# Reading a nanobody interface, mutation by mutation

A proline ends the chain of the target, a carboxypeptidase regulatory-like domain-containing protein from Thermaceae (the sequence may be one domain of it). Its ring lay beside a patch of valines and isoleucines, which the starting nanobody covered.

Target sequence: MRPMQALLALGILLTLGACGGGGGGGFSGTVTAPAGATVQGTVVLACFYLAATDSCDQDKSKTTSINTSGRSGNFSIEGLAAGDYVIVAQNEAQGLIGIYLDSQGNPAIVKPPRSGINIQLVQP

Starting nanobody: QLQLVESGGGLVQAGGSLRLSCTASGSSNLMGWFRQGPGKEREFVAYILRIAGITYYADSVKGRFTISRDNAKNTLYLQMNSLKSEDTAVYYCAARGMPPDPLYVWGKGTRVTVSS

Computed backbone of the complex, before any changes:
Amino acid sequence: MRPMQALLALGILLTLGACGGGGGGGFSGTVTAPAGATVQGTVVLACFYLAATDSCDQDKSKTTSINTSGRSGNFSIEGLAAGDYVIVAQNEAQGLIGIYLDSQGNPAIVKPPRSGINIQLVQP
Amino acid sequence: QLQLVESGGGLVQAGGSLRLSCTASGSSNLMGWFRQGPGKEREFVAYILRIAGITYYADSVKGRFTISRDNAKNTLYLQMNSLKSEDTAVYYCAARGMPPDPLYVWGKGTRVTVSS
């Protein structure tokens, strides 16, 4: 199982989060693309973070897609189980990636509910 | 200052496999591999996020190459399978800052030659 396939497979192979759906709430925020790019087609992952293995719990993690045009778009992911999450955005068609960071530049570990999760996509 | 050192390059026959390593002196949120073939510009190969293990591959290597990392050792890997002559290149490990710090750090590269 590959990490990228596991991310995409959350929508295909593994059912997301009905089990914990109302307990923890959700995440919302904004994704911004670099100049000359679009956010359209960006997938935002709420990764239920497993610190011992530095991985996402495939059953509890959820995604949503941004379908708006332009450089900026809003997202909302609801029905999350209580726990620690890392929030990532990926636009695979344009090769763009972003992570929600804390003030020290490390991936922020957050608990739902939380708004104002703003992610800047970059070209690797 | 973050430093990256690649290893594992060499001569391999077409259809063969090779595993590249990149040891980093510290951690970075986004690491990846680039390559520069003879007479070509440096091109993207793959990246991996430090956390969550999310990866992305250039179309030319999808299904043949696998990027991975060992965060405890600050080491990045590129497993290259089903190698082709067009994979011949100097392979560079790279680390990239996320905004507001977009700077790249590059290794010196390791040469991979795929013979037919």

None of these binders was made or assayed, so every structure and binding effect is a prediction. Numbering runs sequentially along each chain, without an antibody scheme.

At the start, that proline, target P124, touched binder L30, Y47, R96 and Y104. Of the nanobody's three binding loops, CDR1 lay near target I99 and P107, CDR2 crossed the strands bearing V86, V88 and I97, and CDR3 met the end of the chain. Each variant was built from and compared with the incumbent, the best design so far.

## 1. L49F+A52I

The first variant enlarged two CDR2 residues. Binder L49 had rested on target V88, I97 and I99, while A52 had only grazed target C47, D54 and C56.

Predicted affinity fell steeply, and the starting design remained the incumbent. The variant could not be placed reliably on the target. Crowding was a plausible cause, but the blame could not be divided between the mutations.

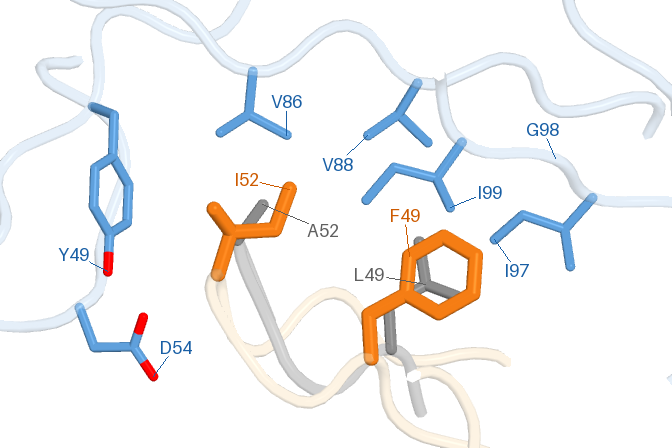
L49F+A52I near target Y49, D54, V88, I97 and I99, with old side chains gray, new ones orange and target residues blue. The close-ups each come from a single predicted structure, whose polar contacts are dashed; the text follows the consensus of the predictions, so the two can differ.

## 2. A52R

Binder A52, lightly touching target C47, D54 and C56, was now changed alone, to arginine.

The result was a large fall in predicted affinity. Again no dependable binding geometry emerged. Arginine can pair with an aspartate such as target D54, but a complementary charge helps only if the side chain fits, and this one probably did not.

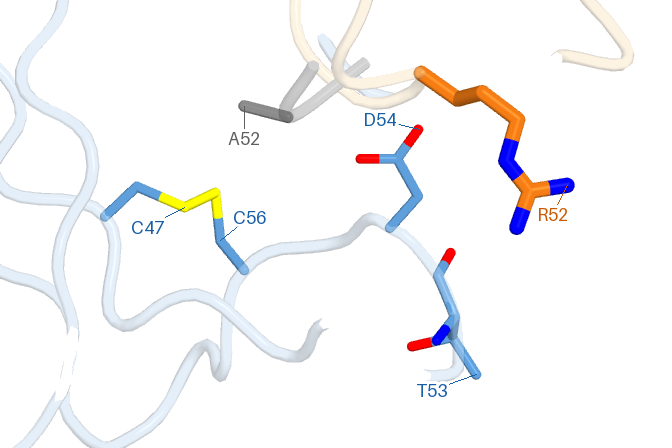
A52R, laid onto the earlier design's pose, beside target C47, T53, D54 and C56.

## 3. N29H

In CDR1, histidine replaced an asparagine that lay against target I99 and P107 and hydrogen-bonded to the backbone of target G105.

Predicted affinity hardly moved, so the incumbent stayed. H29 kept only the P107 contact, and binder R96 and M98 also lost interactions. The asparagine's hydrogen bond was apparently dispensable, as often happens where water can take its place.

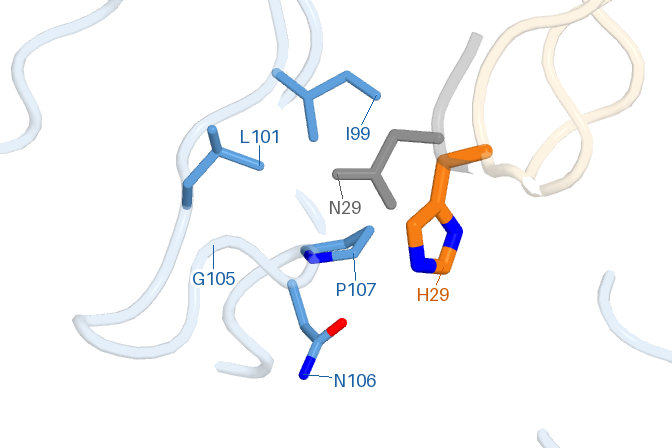
N29H with target I99, G105 and P107.

## 4. I51W

Binder I51, in CDR2, sat against target Y49, V86 and P107. It became tryptophan, the largest side chain.

This left predicted affinity about level, and the mutation was not kept. W51 held those partners and added target D54, V88 and I99. However, binder I54 left target V88, and binder N71 lost its hydrogen bond to target D54. The ring's gains may have been offset by its neighbors' losses.

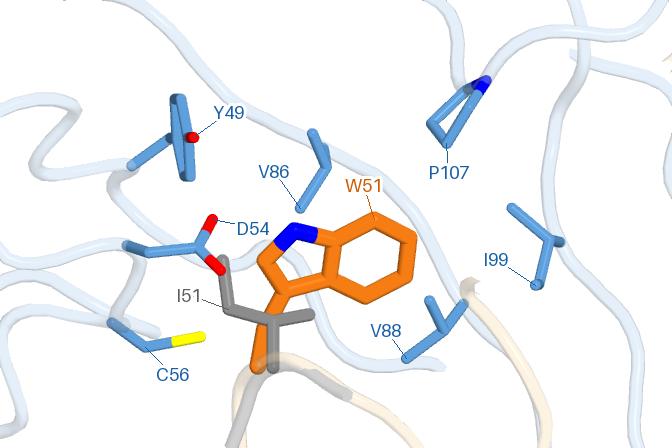
I51W, with the old binder laid onto the new pose, among target Y49, D54, V86, V88, I99 and P107.

## 5. Y56P

Just after CDR2, binder Y56 leaned on target E92 and G95 and hydrogen-bonded to the E92 backbone. Proline took its place.

Predicted affinity fell sharply. P56 merely brushed target Q90, and binder Y47 lost its hydrogen bond to that residue. Proline removed both a broad aromatic surface and a backbone NH, so it probably sacrificed packing while disturbing the binder's strand.

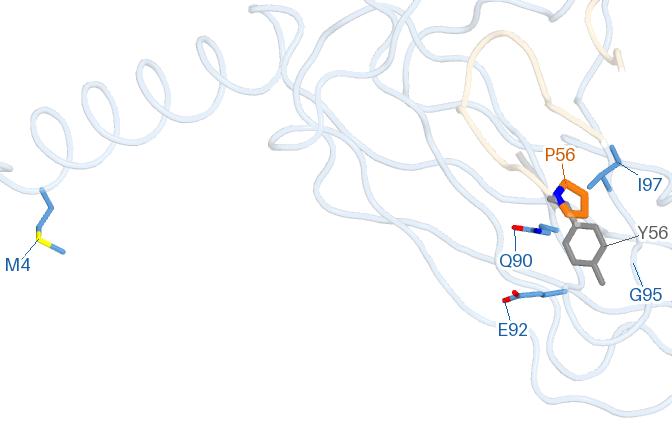
Y56P beside target Q90, E92 and G95.

## 6. T55L

Leucine replaced the neighboring binder T55, whose backbone hydrogen-bonded to target Q90.

There was no real change in predicted affinity, and threonine stayed. L55 made the same bond. Because the contact belonged to the main chain, the side chain seemed to matter little.

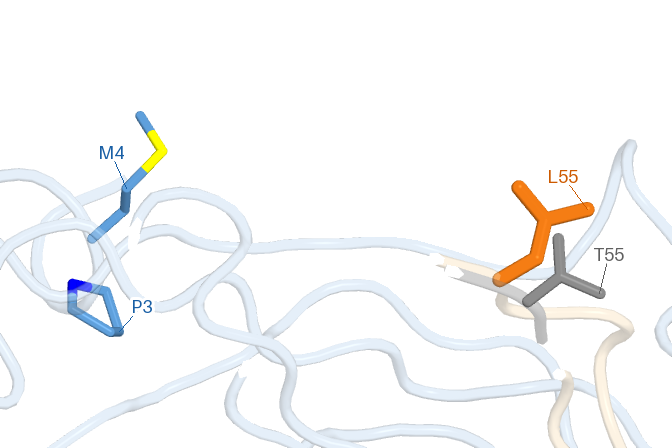
T55L with target P3 and M4.

## 7. L49G

This mutation removed the side chain with which binder L49 covered target V88, I97 and I99.

A steep fall in predicted affinity followed, with no trustworthy model of the complex. Glycine presumably left a hole over the hydrophobic patch and loosened CDR2. Unlike the first variant, this one isolated the value of the leucine.

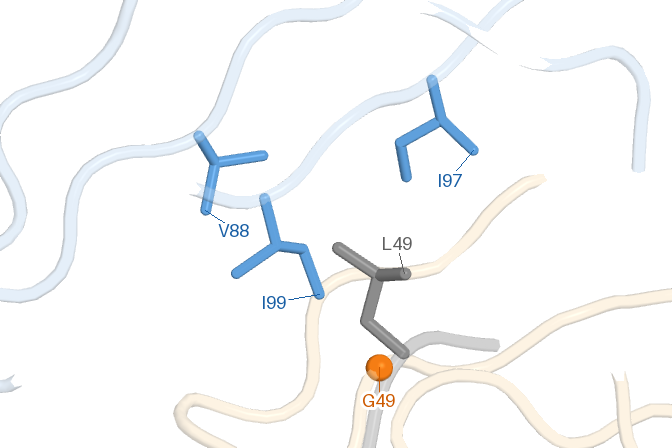
L49G over target V88, I97 and I99.

## 8. I51V

Valine shortened binder I51 by one carbon where it met target Y49, V86 and P107.

Predicted affinity rose greatly, and the variant became the incumbent. V51 kept the same partners while its neighbors shifted. Binder A52 settled against target Y49 and bonded through its backbone to target D54, and binder R50 hydrogen-bonded to target N106. Some contacts lapsed, including that of binder L49 with target I99. The smaller branched side chain may have let CDR2 seat more comfortably.

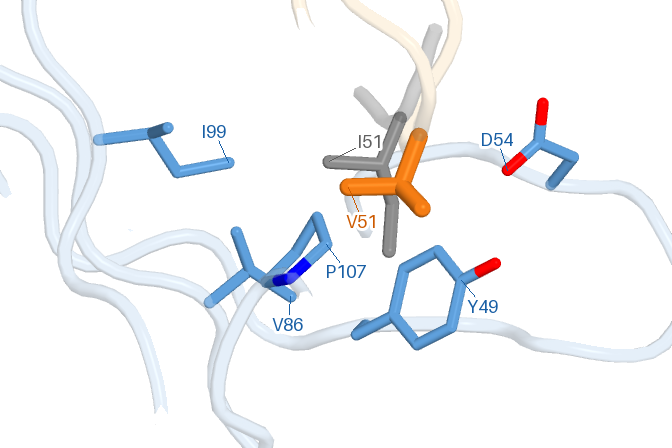
I51V among target Y49, D54, V86 and P107.

## 9. A52Y

In the new incumbent, binder A52 touched target Y49 and made a backbone hydrogen bond to target D54. It was changed to tyrosine.

Predicted affinity fell far below the incumbent's. The backbone bond survived, but the packing against target Y49 vanished, and binder L49 traded target V88 for I99. The ring probably displaced the loop from a space suited to a methyl group.

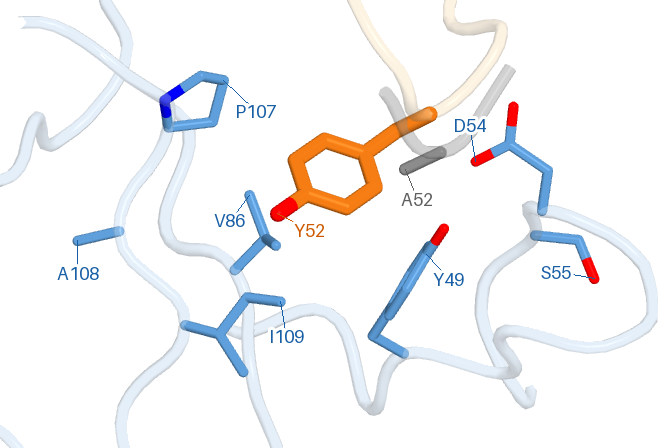
A52Y near target Y49, D54, V86 and P107.

## 10. A52S

Serine added just a hydroxyl to the same alanine, beside target Y49 and D54.

Predicted affinity fell, though less than with tyrosine. S52 touched target V88 in place of both former partners, and binder V51 lost target P107. Even a small polar addition seemed unwelcome, perhaps because burying a hydroxyl costs it its bonds to water.

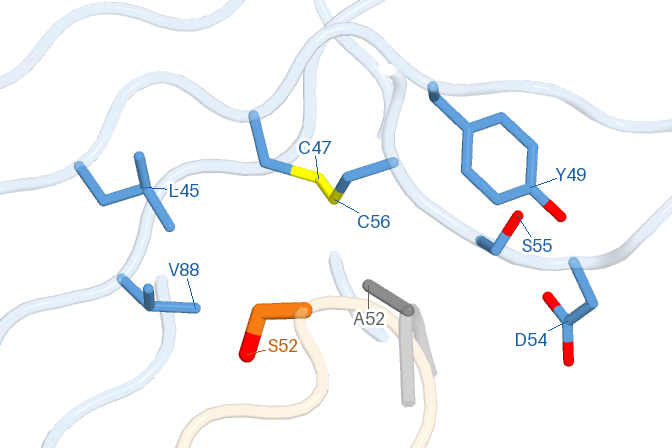
A52S with target Y49, D54 and V88.

## 11. G53T

Binder G53, in the CDR2 turn, had only skimmed target D54. It became threonine.

The mutation lowered predicted affinity. T53 still scarcely met D54, while binder R50 formed a salt bridge with that aspartate and binder A52 left target Y49. The contacts gave no clear explanation, but threonine branches close to the backbone and may have strained the turn.

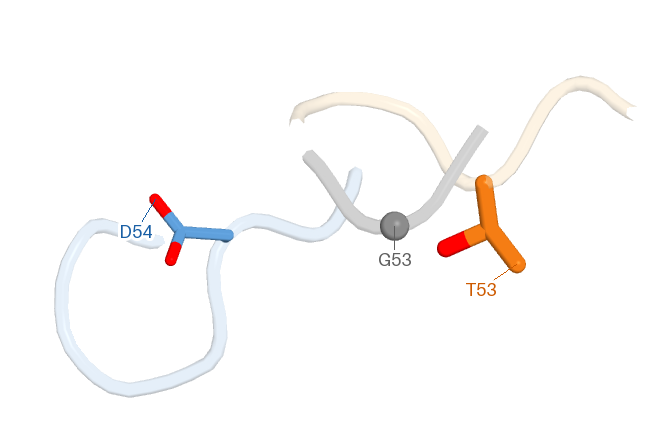
G53T beside target D54.

## 12. N29D+P99R

Two loops changed together. In CDR1, N29 had hydrogen-bonded to the backbone of target G105. In CDR3, P99 had rested on target Q120 and V122.

Predicted affinity rose, and both mutations joined I51V in the incumbent. D29 lay against target P107, and R99 reached the backbone of target Q104 with a hydrogen bond. Binder V51 gained target I99, while target D54 made a salt bridge with binder R50 and a main-chain bond with binder A52.

Arginine's long, hydrogen-donating side chain plausibly suited the target loop's carbonyls, but neither mutation was tried alone. The same D54 contacts had appeared with G53T, so they did not guarantee a gain.

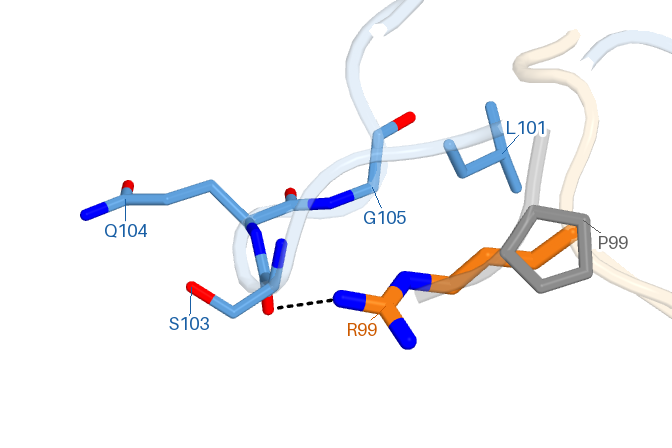
P99R, with the old binder laid onto the new pose, near target L101, S103, Q104 and G105.

## 13. R96Y

Tyrosine replaced binder R96, a CDR3 residue lying along target V122.

Predicted affinity fell. Y96 sat on target P124 instead, and new contacts from binder Y47 and R50 did not make up the difference. Arginine's flexible stem may have followed the target's tail better than a rigid ring, and its charge may have suited the nearby chain end.

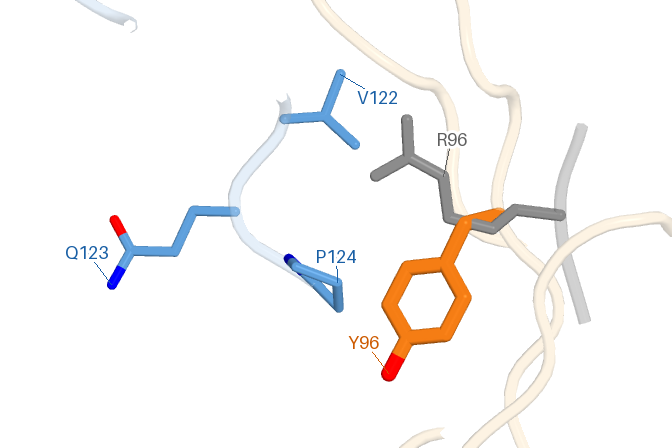
R96Y against target V122, Q123 and P124.

## 14. V51I+Y56F

This variant restored isoleucine at binder V51, which touched target Y49, V86, I99 and P107. It also removed the hydroxyl from binder Y56, which lay on target E92 and G95.

Together they brought a fall in predicted affinity. Both residues kept their partners, although binder T55 lost its backbone bond to target Q90. Variant 8 made the isoleucine a reasonable suspect, but a cost from the missing hydroxyl could not be excluded.

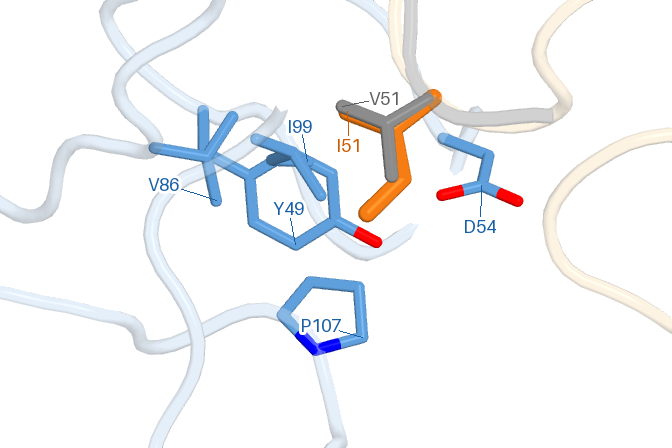
V51I among target Y49, V86, I99 and P107.

## 15. Y47W

Binder Y47, just before CDR2, hydrogen-bonded to target Q90 and covered target I97 and P124. It was exchanged for tryptophan.

Predicted affinity held roughly steady, and tyrosine was retained. W47 still covered I97 and P124, but neither it nor binder T55 bonded to Q90. This suggested that aromatic packing mattered more here than those bonds, or that the larger ring compensated for them.

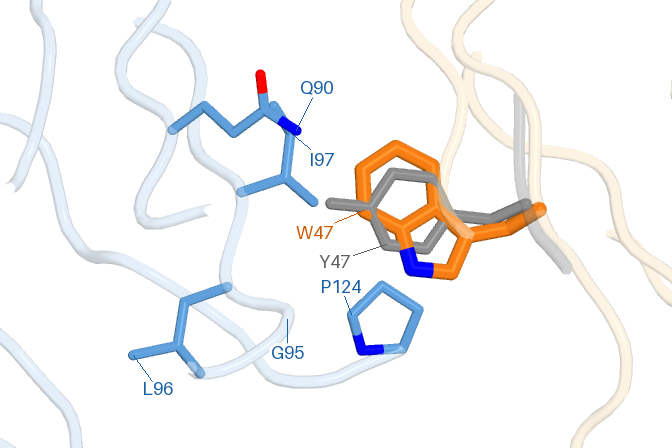
Y47W with target Q90, I97 and P124.

## 16. P102S

Serine replaced binder P102, a CDR3 residue with no persistent contact with the target.

A rise in predicted affinity made this variant the incumbent. S102 had no lasting target contact either. Elsewhere, binder F44 met target P124 as binder L30 left it, and binder Y47 gained packing and a hydrogen bond with the backbone of target G95. The effect was probably indirect, with release of proline's backbone constraint letting nearby residues settle differently.

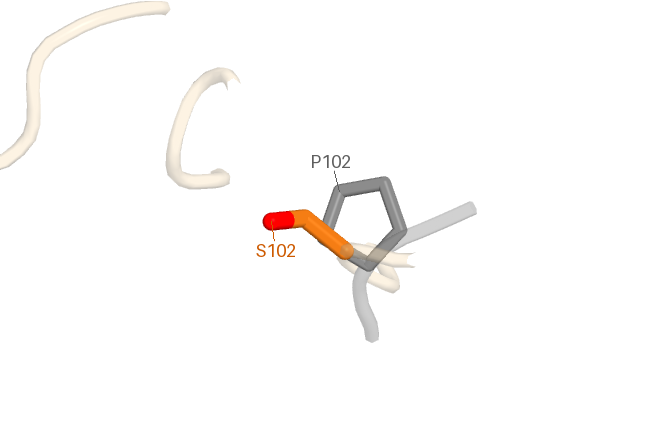
P102S, with no target residue close enough to be drawn.

## 17. G53R

Binder G53, by now without a stable target contact, became arginine.

Predicted affinity was essentially unchanged, so glycine stayed. R53 hydrogen-bonded to the backbones of target T53 and D54, perhaps gaining only enough to pay for immobilizing a long side chain. Its tolerance suggested that threonine's earlier difficulty came from branching more than size.

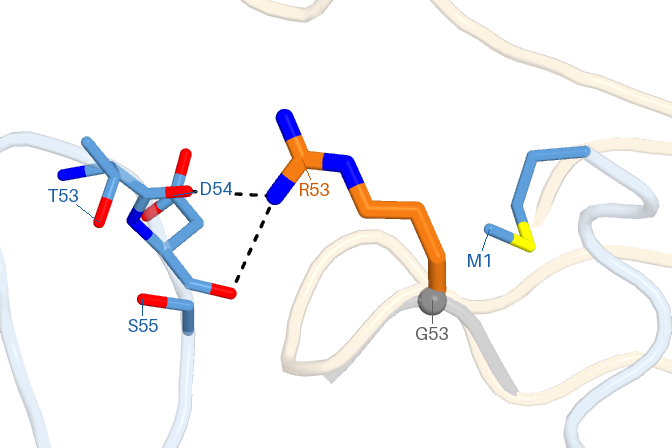
G53R beside target T53 and D54.

## 18. L30I

In CDR1, binder L30 pressed against target I97. Isoleucine kept its size but moved the branch nearer the backbone.

Predicted affinity fell. I30 touched target P124 instead, and the contacts that binder F44 and Y47 had gained with P102S disappeared. Binder I54 picked up target I97, evidently without compensating. Shape seemed to count here as well as hydrophobicity.

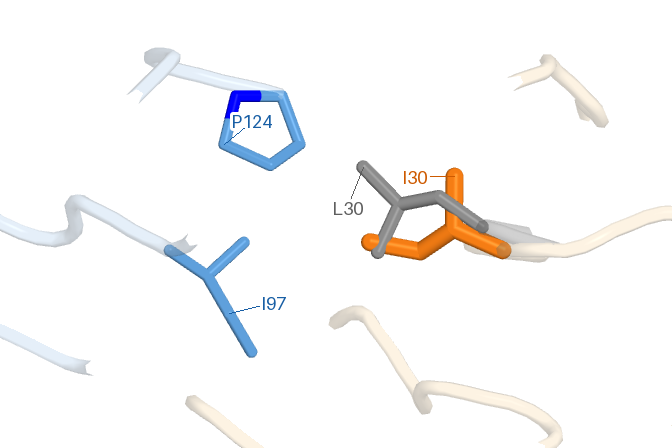
L30I with target I97 and P124.

## 19. D29S+Y47Q

Serine replaced binder D29, which touched target P107. Glutamine replaced binder Y47, which covered target G95, I97 and P124 and hydrogen-bonded to Q90 and the G95 backbone.

With this pair, predicted affinity fell and the incumbent stood. Both new residues made only glancing contact, though binder V51, I54 and M98 gained some packing. Loss of the aromatic ring was the likelier cause, since position 29 had tolerated change before, but the two effects were not separated.

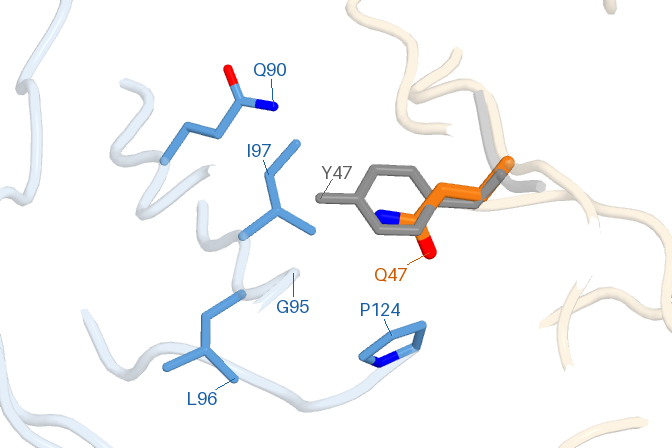
Y47Q near target Q90, G95, I97 and P124.

## What this target wants from a binder

The best design overall was N29D+I51V+P99R+P102S, with a confidently modelled interface and predicted affinity far above that of the start.

Final nanobody: QLQLVESGGGLVQAGGSLRLSCTASGSSDLMGWFRQGPGKEREFVAYILRVAGITYYADSVKGRFTISRDNAKNTLYLQMNSLKSEDTAVYYCAARGMRPDSLYVWGKGTRVTVSS

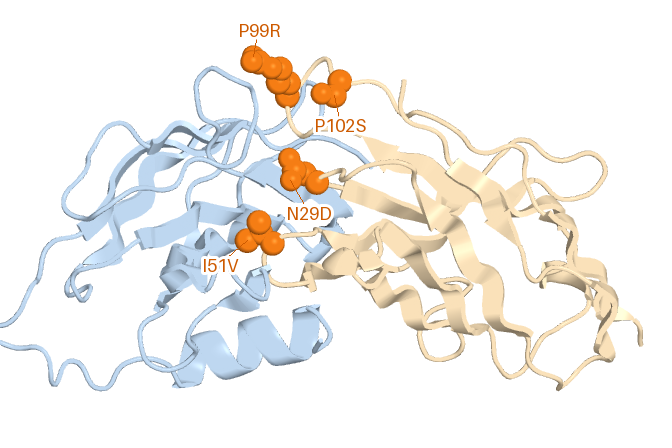
The whole final complex, with the target pale blue, the binder pale orange and side chains that differ from the start as orange spheres.

The predictions favored a closely fitted hydrophobic center: binder L49 over target V88 and I97, binder L30 on target I97, and a compact valine at binder position 51 against target Y49, V86 and I99. Alanine was preferred at position 52, where its backbone bonded to target D54, which also paired with binder R50.

Around that center, they favored aromatic rings at binder position 47, over target I97 and P124, and at position 56, against target E92 and G95. Arginine was preferred to tyrosine at position 96, beside target V122. Binder D29 and R99 were favored as a pair along the target loop from S103 to P107, and serine at position 102 helped without a steady contact of its own.

The changes to avoid, by these predictions, were enlarging binder A52, stripping the side chain from L49, putting proline at 56, and introducing branching next to the backbone at 30 or 53. Extra contacts from large side chains at 51 and 53 left predicted affinity level, while its largest rise came from removing a single carbon.